Shaping a nanobody against a plant lipid-transfer protein

The target is non-specific lipid-transfer protein 2 from Arabidopsis thaliana. The site considered here is mostly helical, with small glycines and alanines lying among larger hydrophobic and polar side chains.

Target sequence: LMSCGTVNGNLAGCIAYLTRGAPLTQGCCNGVTNLKNMASTTPDRQQACRCLQSAAKAVGPGLNTARAAGLPSACKVNIPYKISASTNCNTVR

Starting nanobody (VHH) sequence: QLQLVESGGGLVQAGGSMRLSCAASRNSGFIVYGWHRQAPGKQRELVAKIFIDYTDYADSVKGRFTISRDNTKNTVYLQMNSLKVEDTAVYYCAADDSDYDPEYWGQGTQVTVSS

In silico complex, binder last:
């Protein structure tokens, strides 16, 4: 399965955008694209979902949830399902 | 078993600086690192936490303390500047590898700030 270390490595460029109001960067969007491409099986997508929820909990109230929810669209990455802090990751297909 | 080992504490004069280090015996899967402190007769309090490059600080230390990490060394640092007598405490490193409540704790390192 994909590791949360790998997920976090691809998120690194996005943290300023998600937490401090910084502009969205190409580095962030490259990471989002990498995560989509790497999550090629249902177990990988479920694991990525769990890692993302753990990341959201680690940031807590500092997370801009609207930016988080809209990140795939903002990076023009097609993700056919929604991942949020409330998603049951076991239902991600 | 995860082990966290703090170092760098000691005696320092008020206004001075000190850097604490926390070496982890392993780092894969770690999500959040934190520094906590406990002064004599007081409750343990969060001082700083770091997740990737996201950092958060207790109000009492903002602008004076900086948390950072070096993934190549599995080490987290707390740079403490403009130290005050009220910063005197045992400082603990904490980590969490899958649950955002700190579960792994070091043994602590004493910081004493003299006037």

All structures and outcomes here are computed, and none is measured in an experiment. Residues are numbered sequentially along each chain, without an antibody numbering scheme. Each step makes swaps in the binding loops (CDRs) of the baseline, the best nanobody so far.

Step 1. The starting nanobody has no reliable placement on the target, so its CDR2 residues Ile52 and Asp53 have no assignable contacts. Do p.Ile52Leu and p.Asp53Ser weaken or strengthen binding?

Prediction: They strengthen it, and both enter the baseline. Leu52 lies against target Asn8 and Ile15, while Ser53 makes a backbone hydrogen bond to target Arg20. Leucine's shape may suit this helical surface better, but neither swap is tested alone.

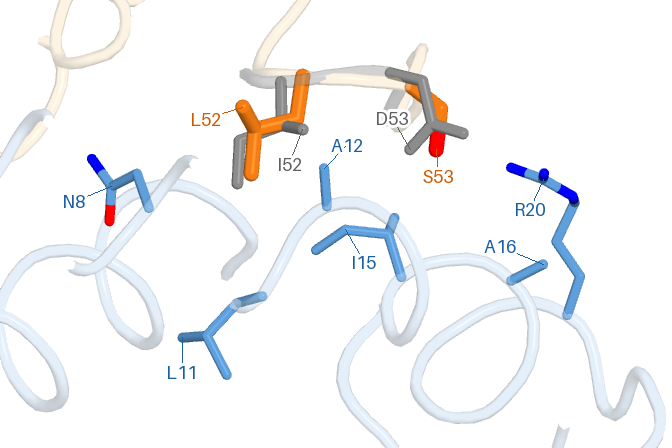
The swaps p.Ile52Leu and p.Asp53Ser near target Asn8, Ile15 and Arg20, with old side chains gray, new ones orange and target residues blue. Throughout, dashed lines are the polar contacts of just the one model drawn; some don't hold up in repeat predictions, and the text doesn't count them.

Step 2. Phe30 in CDR1 touches target Cys4. What affinity change is expected from p.Phe30Tyr?

Prediction: A large decrease, so the baseline stays. The nanobody can no longer be placed reliably, perhaps because the added hydroxyl is hard to accommodate in this version of the loop.

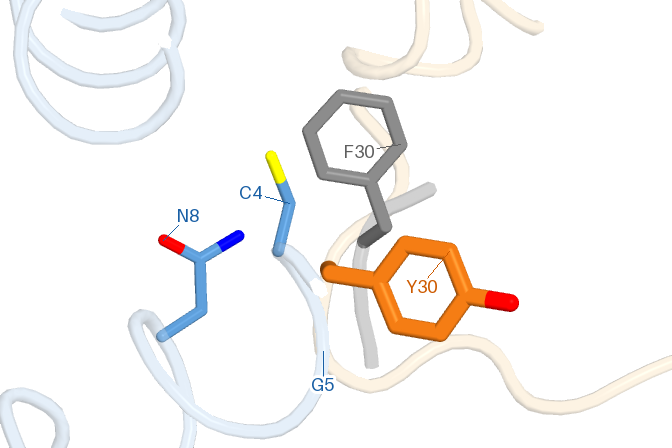
The swap p.Phe30Tyr with target Cys4, Gly5 and Asn8.

Step 3. In CDR1, Phe30 touches target Cys4, Val32 touches target Ala58, and Tyr33 has no consistent partner. Should we worry about binding with p.Phe30Tyr, p.Val32Leu and p.Tyr33Val together?

Prediction: No, binding should improve, and all three are kept. Tyr30 rests on target Gly5, Asn8 and Gly9, with a backbone hydrogen bond to that asparagine. Leu32 meets target Ala58, and Val33 finds no partner. Glycines leave a helix face open, which may suit a flat ring. Since tyrosine alone fares badly, its effect seems to depend on one or both accompanying swaps.

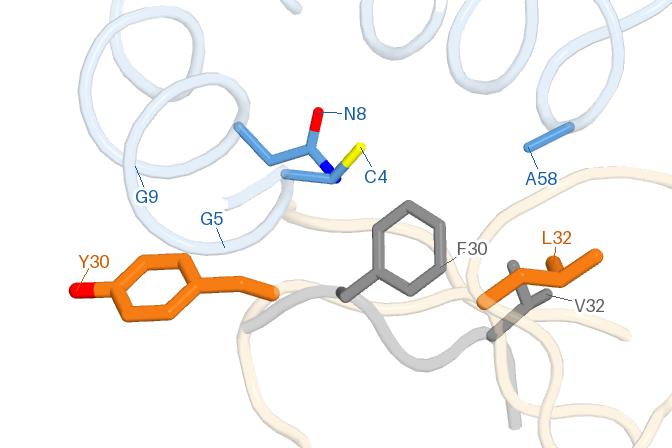
The swaps p.Phe30Tyr and p.Val32Leu with target Gly5, Asn8, Gly9 and Ala58.

Step 4. Binder Leu32 touches target Ala58, whose backbone accepts a hydrogen bond from Lys49 in CDR2. Is binding weaker or stronger with p.Leu32Phe and p.Lys49Met?

Prediction: Far weaker, and neither is kept. No dependable complex emerges. Methionine cannot donate lysine's hydrogen bond, and phenylalanine may crowd the alanine; either could be responsible.

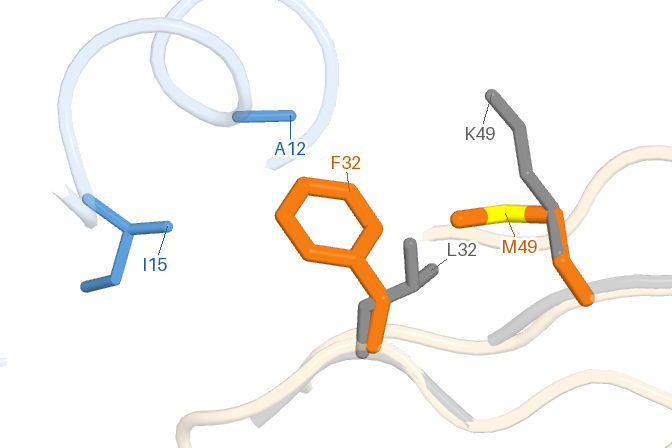
The swaps p.Leu32Phe and p.Lys49Met with target Ala12 and Ile15, the old binder overlaid on the new pose.

Step 5. Binder Lys49 bonds to the backbone of target Ala58, and binder Leu52 touches target Asn8, Ala12 and Ile15. How should affinity change with p.Lys49Leu and p.Leu52Phe?

Prediction: It falls sharply, and the baseline stands. The binding position becomes uncertain, plausibly through loss of the lysine's bond, excess bulk at binder position 52, or both.

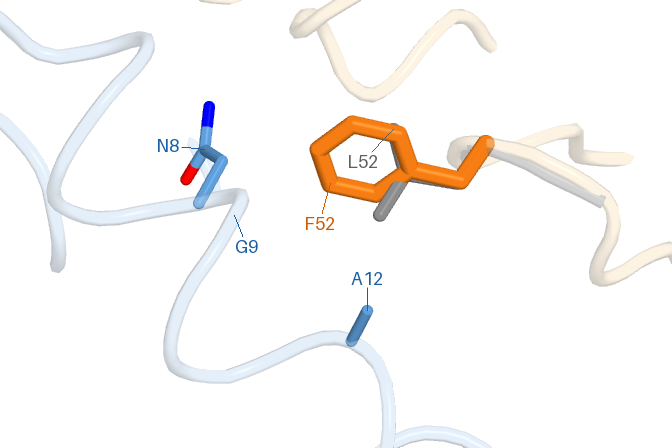
The swap p.Leu52Phe with target Asn8, Gly9 and Ala12, the old binder overlaid on the new pose.

Step 6. Ile31 in CDR1 makes no lasting contact with the target. Is p.Ile31Met a concern for binding?

Prediction: No, it should enhance binding, and it joins the baseline. Met31 has no regular partner either, but Ser98 in CDR3 now touches target Cys4. The benefit may come indirectly, from how the loops settle.

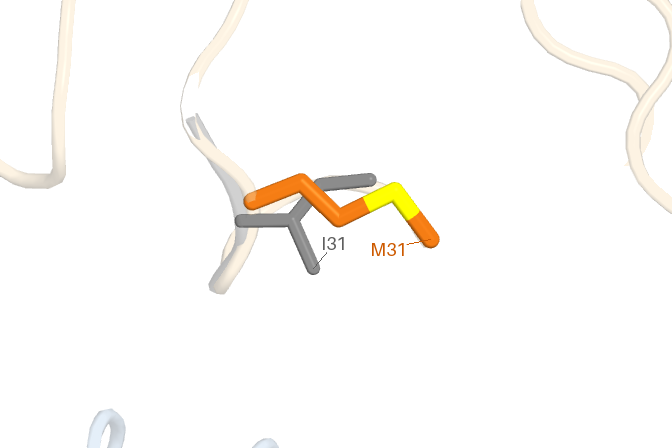
The swap p.Ile31Met, with no target residue close enough to draw.

Step 7. Pro102 in CDR3 has no consistent target partner. Does p.Pro102Glu weaken or strengthen binding?

Prediction: It strengthens binding and is carried forward. Glu102 gains no contact, and binder Tyr30 stops resting against target Asn8, so the contacts do not explain the improvement.

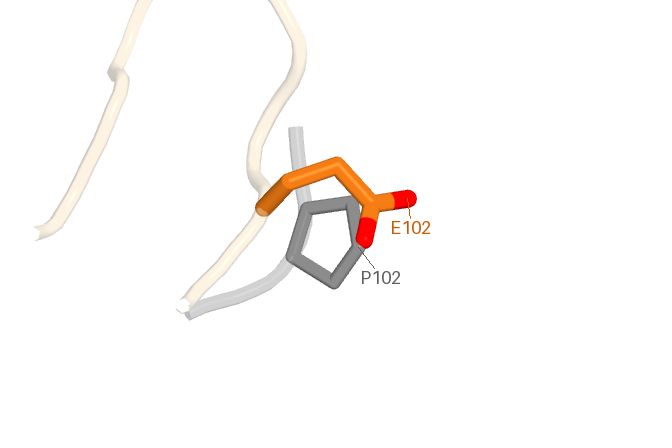
The swap p.Pro102Glu, with no target residue in drawing range.

Step 8. Binder Tyr30 touches target Gly5 and has a backbone hydrogen bond to target Asn8, while binder Ser98 meets target Cys4. What affinity change is expected from p.Tyr30Phe with p.Ser98Ala?

Prediction: An increase, and both are kept. Phe30 retains the bond and covers target Gly5, Asn8 and Gly9, while Ala98 stays against target Cys4. Each swap removes a hydroxyl, which may make burial easier, though their contributions cannot be separated.

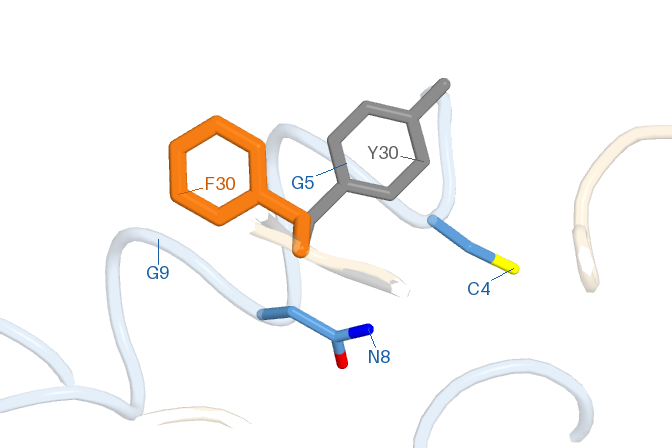
The swap p.Tyr30Phe with target Cys4, Gly5, Asn8 and Gly9.

Step 9. Binder Phe30 covers target Gly5, Asn8 and Gly9, while binder Ser28 and Glu102 lack regular partners. Should we worry about p.Ser28Val, p.Phe30Lys and p.Glu102Lys?

Prediction: No, they seem to leave binding about level, and the baseline is unchanged. Lys30 touches both glycines and keeps the backbone bond to target Asn8, while Val28 and Lys102 remain unengaged. Binder Leu52 gains contact with target Ala12, and binder Tyr54 loses target Gly62. A ring appears optional at position 30, perhaps because a backbone bond can survive a change of side chain.

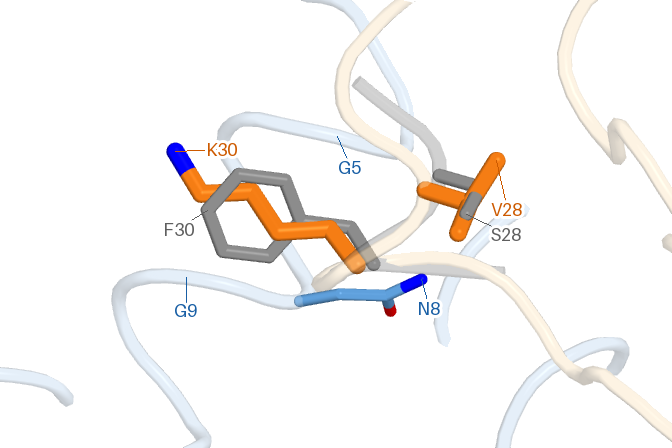
The swaps p.Phe30Lys and p.Ser28Val with target Gly5, Asn8 and Gly9.

Step 10. Binder Phe30 again starts on target Gly5, Asn8 and Gly9, with binder Glu102 unengaged. Do p.Phe30Tyr and p.Glu102Lys weaken or strengthen binding?

Prediction: Neither; it is roughly steady, and the baseline stays. Tyr30 reproduces phenylalanine's contacts, Lys102 has none, and binder Asp99 adds a hydrogen bond to target Gln47. The sign of the charge at position 102 seems to matter little.

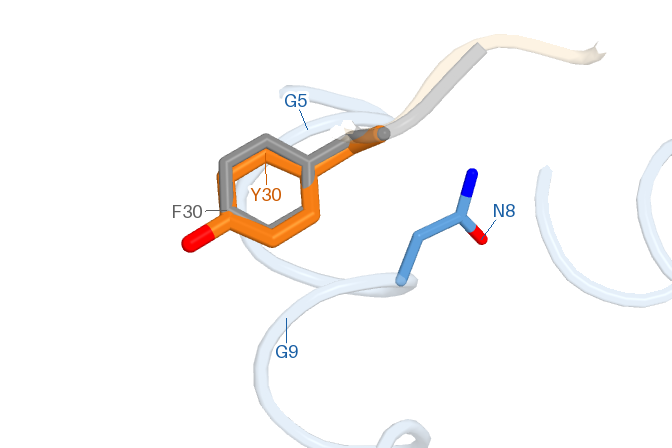
The swap p.Phe30Tyr with target Gly5, Asn8 and Gly9.

Step 11. Binder Lys49 bonds to the backbone of target Ala58 and Val59, and binder Tyr54 touches target Thr19, Val59 and Gly62. Asp99 in CDR3 sits against target Ser3 and Cys4, bonding to the target backbone at Cys4 and Gly5. What should p.Lys49Val, p.Tyr54Met and p.Asp99Val do to affinity?

Prediction: Lower it greatly, so none is kept. The model finds no trustworthy arrangement. Valine side chains cannot replace those hydrogen bonds, a likely cost, although losing the tyrosine ring may also matter.

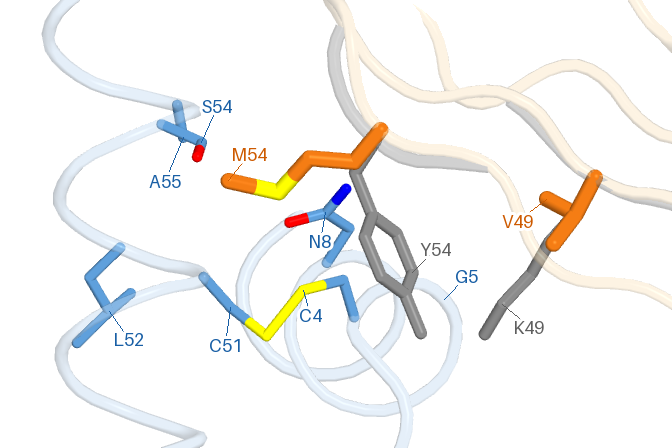
The swaps p.Tyr54Met and p.Lys49Val with target Cys4, Asn8 and Ala55, the old binder overlaid on the new pose.

Step 12. Binder Ser53 makes a backbone hydrogen bond to target Arg20. Is p.Ser53Asp a concern for binding?

Prediction: No, binding looks much the same, and the baseline keeps serine. Asp53 preserves the bond, adds a salt bridge to that arginine and touches target Ile15, while binder Leu52 gains target Ala12. The cost of stripping water from the charges may cancel the bridge's benefit.

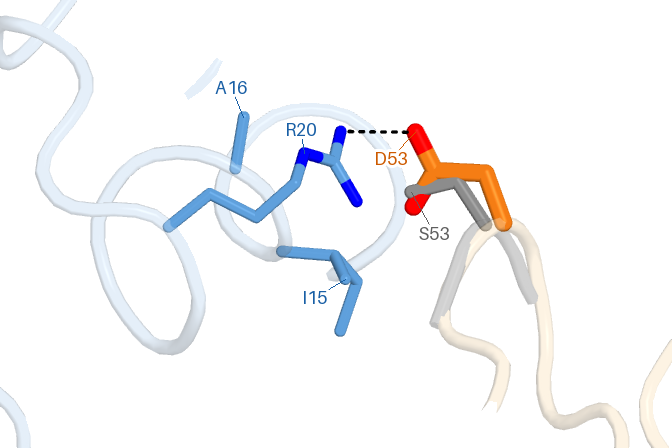
The swap p.Ser53Asp with target Ile15, Ala16 and Arg20.

Step 13. Asp101 in CDR3 has no lasting target contact. Does p.Asp101Gly weaken or strengthen binding?

Prediction: Neither appreciably, so it is not adopted. Gly101 is also unengaged, which probably explains the tolerance. Binder Leu52 trades target Asn8 for Ala12, and binder Tyr54 gains a hydrogen bond to the backbone of target Val59.

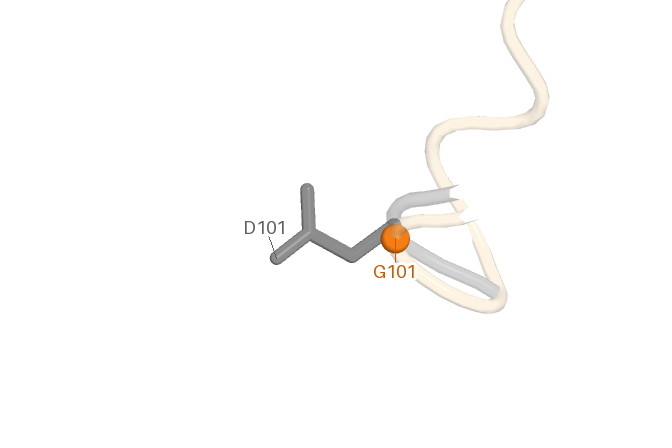
The swap p.Asp101Gly, with no target residue near enough to show.

Step 14. Binder Lys49 bonds to the backbone of target Ala58 and Val59, while Phe51 in CDR2 nestles among target Asn8, Ala55, Ala58 and Val59. What affinity change is expected from p.Lys49Trp with p.Phe51Thr?

Prediction: A large decrease, and the baseline holds. The nanobody loses its well-defined placement. Tryptophan probably cannot mimic lysine's slender reach, and threonine may leave the ring's space unfilled.

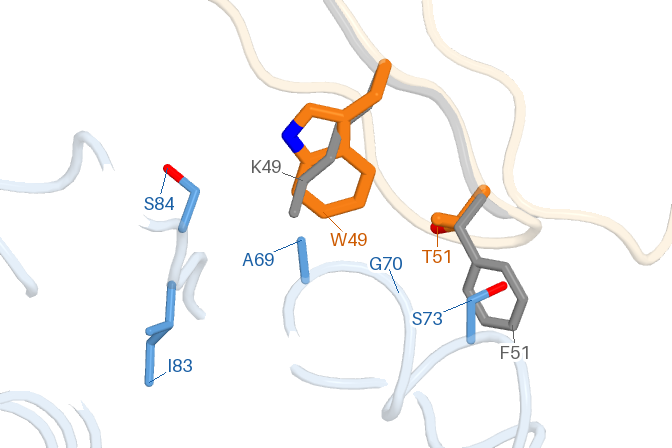
The swaps p.Phe51Thr and p.Lys49Trp with target Ala69, Ser73 and Ile83, the old binder overlaid on the new pose.

Step 15. In CDR1, Gly29 has no regular partner, and Phe30 covers target Gly5, Asn8 and Gly9. Should we worry about p.Gly29Glu with p.Phe30Tyr?

Prediction: No, binding should improve slightly, and both enter the baseline. Tyr30 keeps the same contacts and Glu29 adds none, leaving the small gain unexplained.

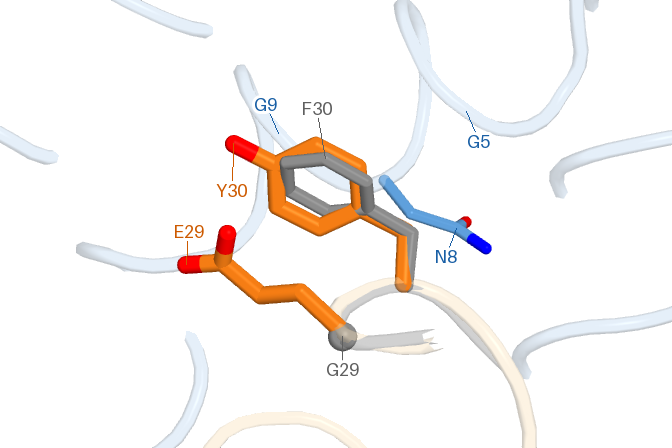
The swaps p.Phe30Tyr and p.Gly29Glu with target Gly5, Asn8 and Gly9.

Step 16. Binder Leu32 touches target Ala58. Does p.Leu32Pro weaken or strengthen binding?

Prediction: It weakens binding, so leucine stays. Pro32 still touches the alanine, but binder Asp99 loses its bond to the backbone of target Gly5 and gains one to target Gln47. Proline's constrained backbone may shift the neighboring loops.

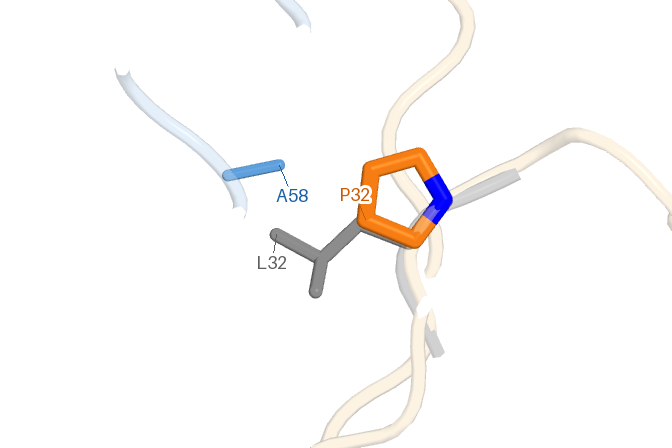
The swap p.Leu32Pro with target Ala58.

Step 17. Binder Phe51 touches target Asn8, Ala55, Ala58 and Val59, and binder Leu52 touches target Asn8, Ala12 and Ile15. How should affinity change with p.Phe51Tyr and p.Leu52Tyr?

Prediction: It drops steeply, and neither is kept. Tyr51 now hydrogen-bonds to target Asn8, Tyr52 to the backbone of target Gly9, and binder Ala98 makes a backbone bond to target Arg50. However, binder Tyr30, Ser53 and Asp99 lose their bonds to target Asn8, Arg20 and Gly5, respectively. The larger, more polar side chains may push the nanobody out of register.

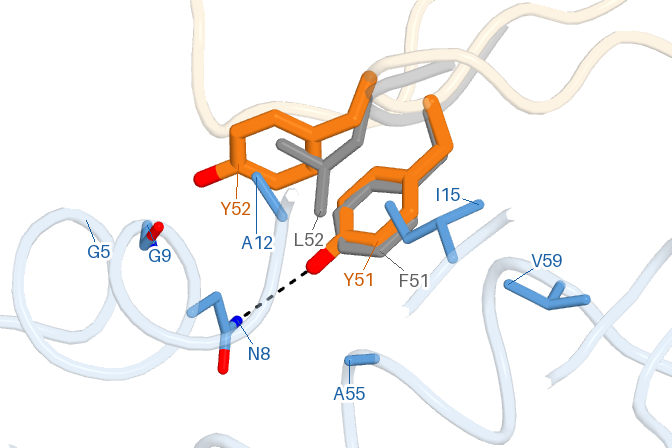
The swaps p.Phe51Tyr and p.Leu52Tyr with target Asn8, Gly9, Ile15 and Val59.

The best design overall is the baseline from step 15, with a confidently modelled interface and far better predicted binding than the start.

Final sequence: QLQLVESGGGLVQAGGSMRLSCAASRNSEYMLVGWHRQAPGKQRELVAKIFLSYTDYADSVKGRFTISRDNTKNTVYLQMNSLKVEDTAVYYCAADDADYDEEYWGQGTQVTVSS

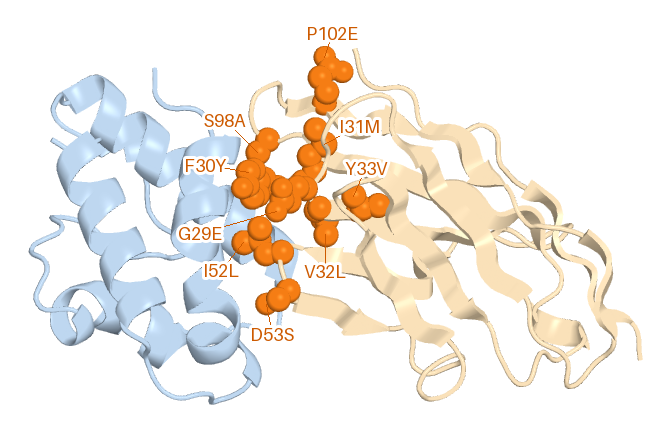
The final complex, with the target pale blue, the binder pale orange and side chains that differ from the start as orange spheres.

The predictions favor a hydrophobic center in CDR2: Phe51 against target Ala55, Ala58 and Val59, Leu52 against target Ala12 and Ile15, and Tyr54 against target Thr19, Val59 and Gly62. They also favor polar side chains that reach the target's backbone, with binder Lys49 bonding to Ala58 and Val59, and binder Asp99 to Cys4 and Gly5. These five binder positions change only alongside others, so their individual importance is inferred.

Around that center, the favored binder has leucine at 32 beside target Ala58 and a small alanine at 98 beside target Cys4. Once binder Leu32 and Val33 are present, tyrosine or phenylalanine at 30 suits the target's glycines, and lysine appears tolerated. Serine and aspartate serve about equally at 53. Binder Met31 and Glu102 each improve predicted binding without a lasting contact of their own.

The predictions argue against proline at binder position 32, and against combinations that put hydrophobic residues at 49 or 99, replace Phe51, or place an aromatic ring at 52. An added hydrogen bond or salt bridge does not by itself promise better predicted binding, especially when existing bonds are lost in exchange.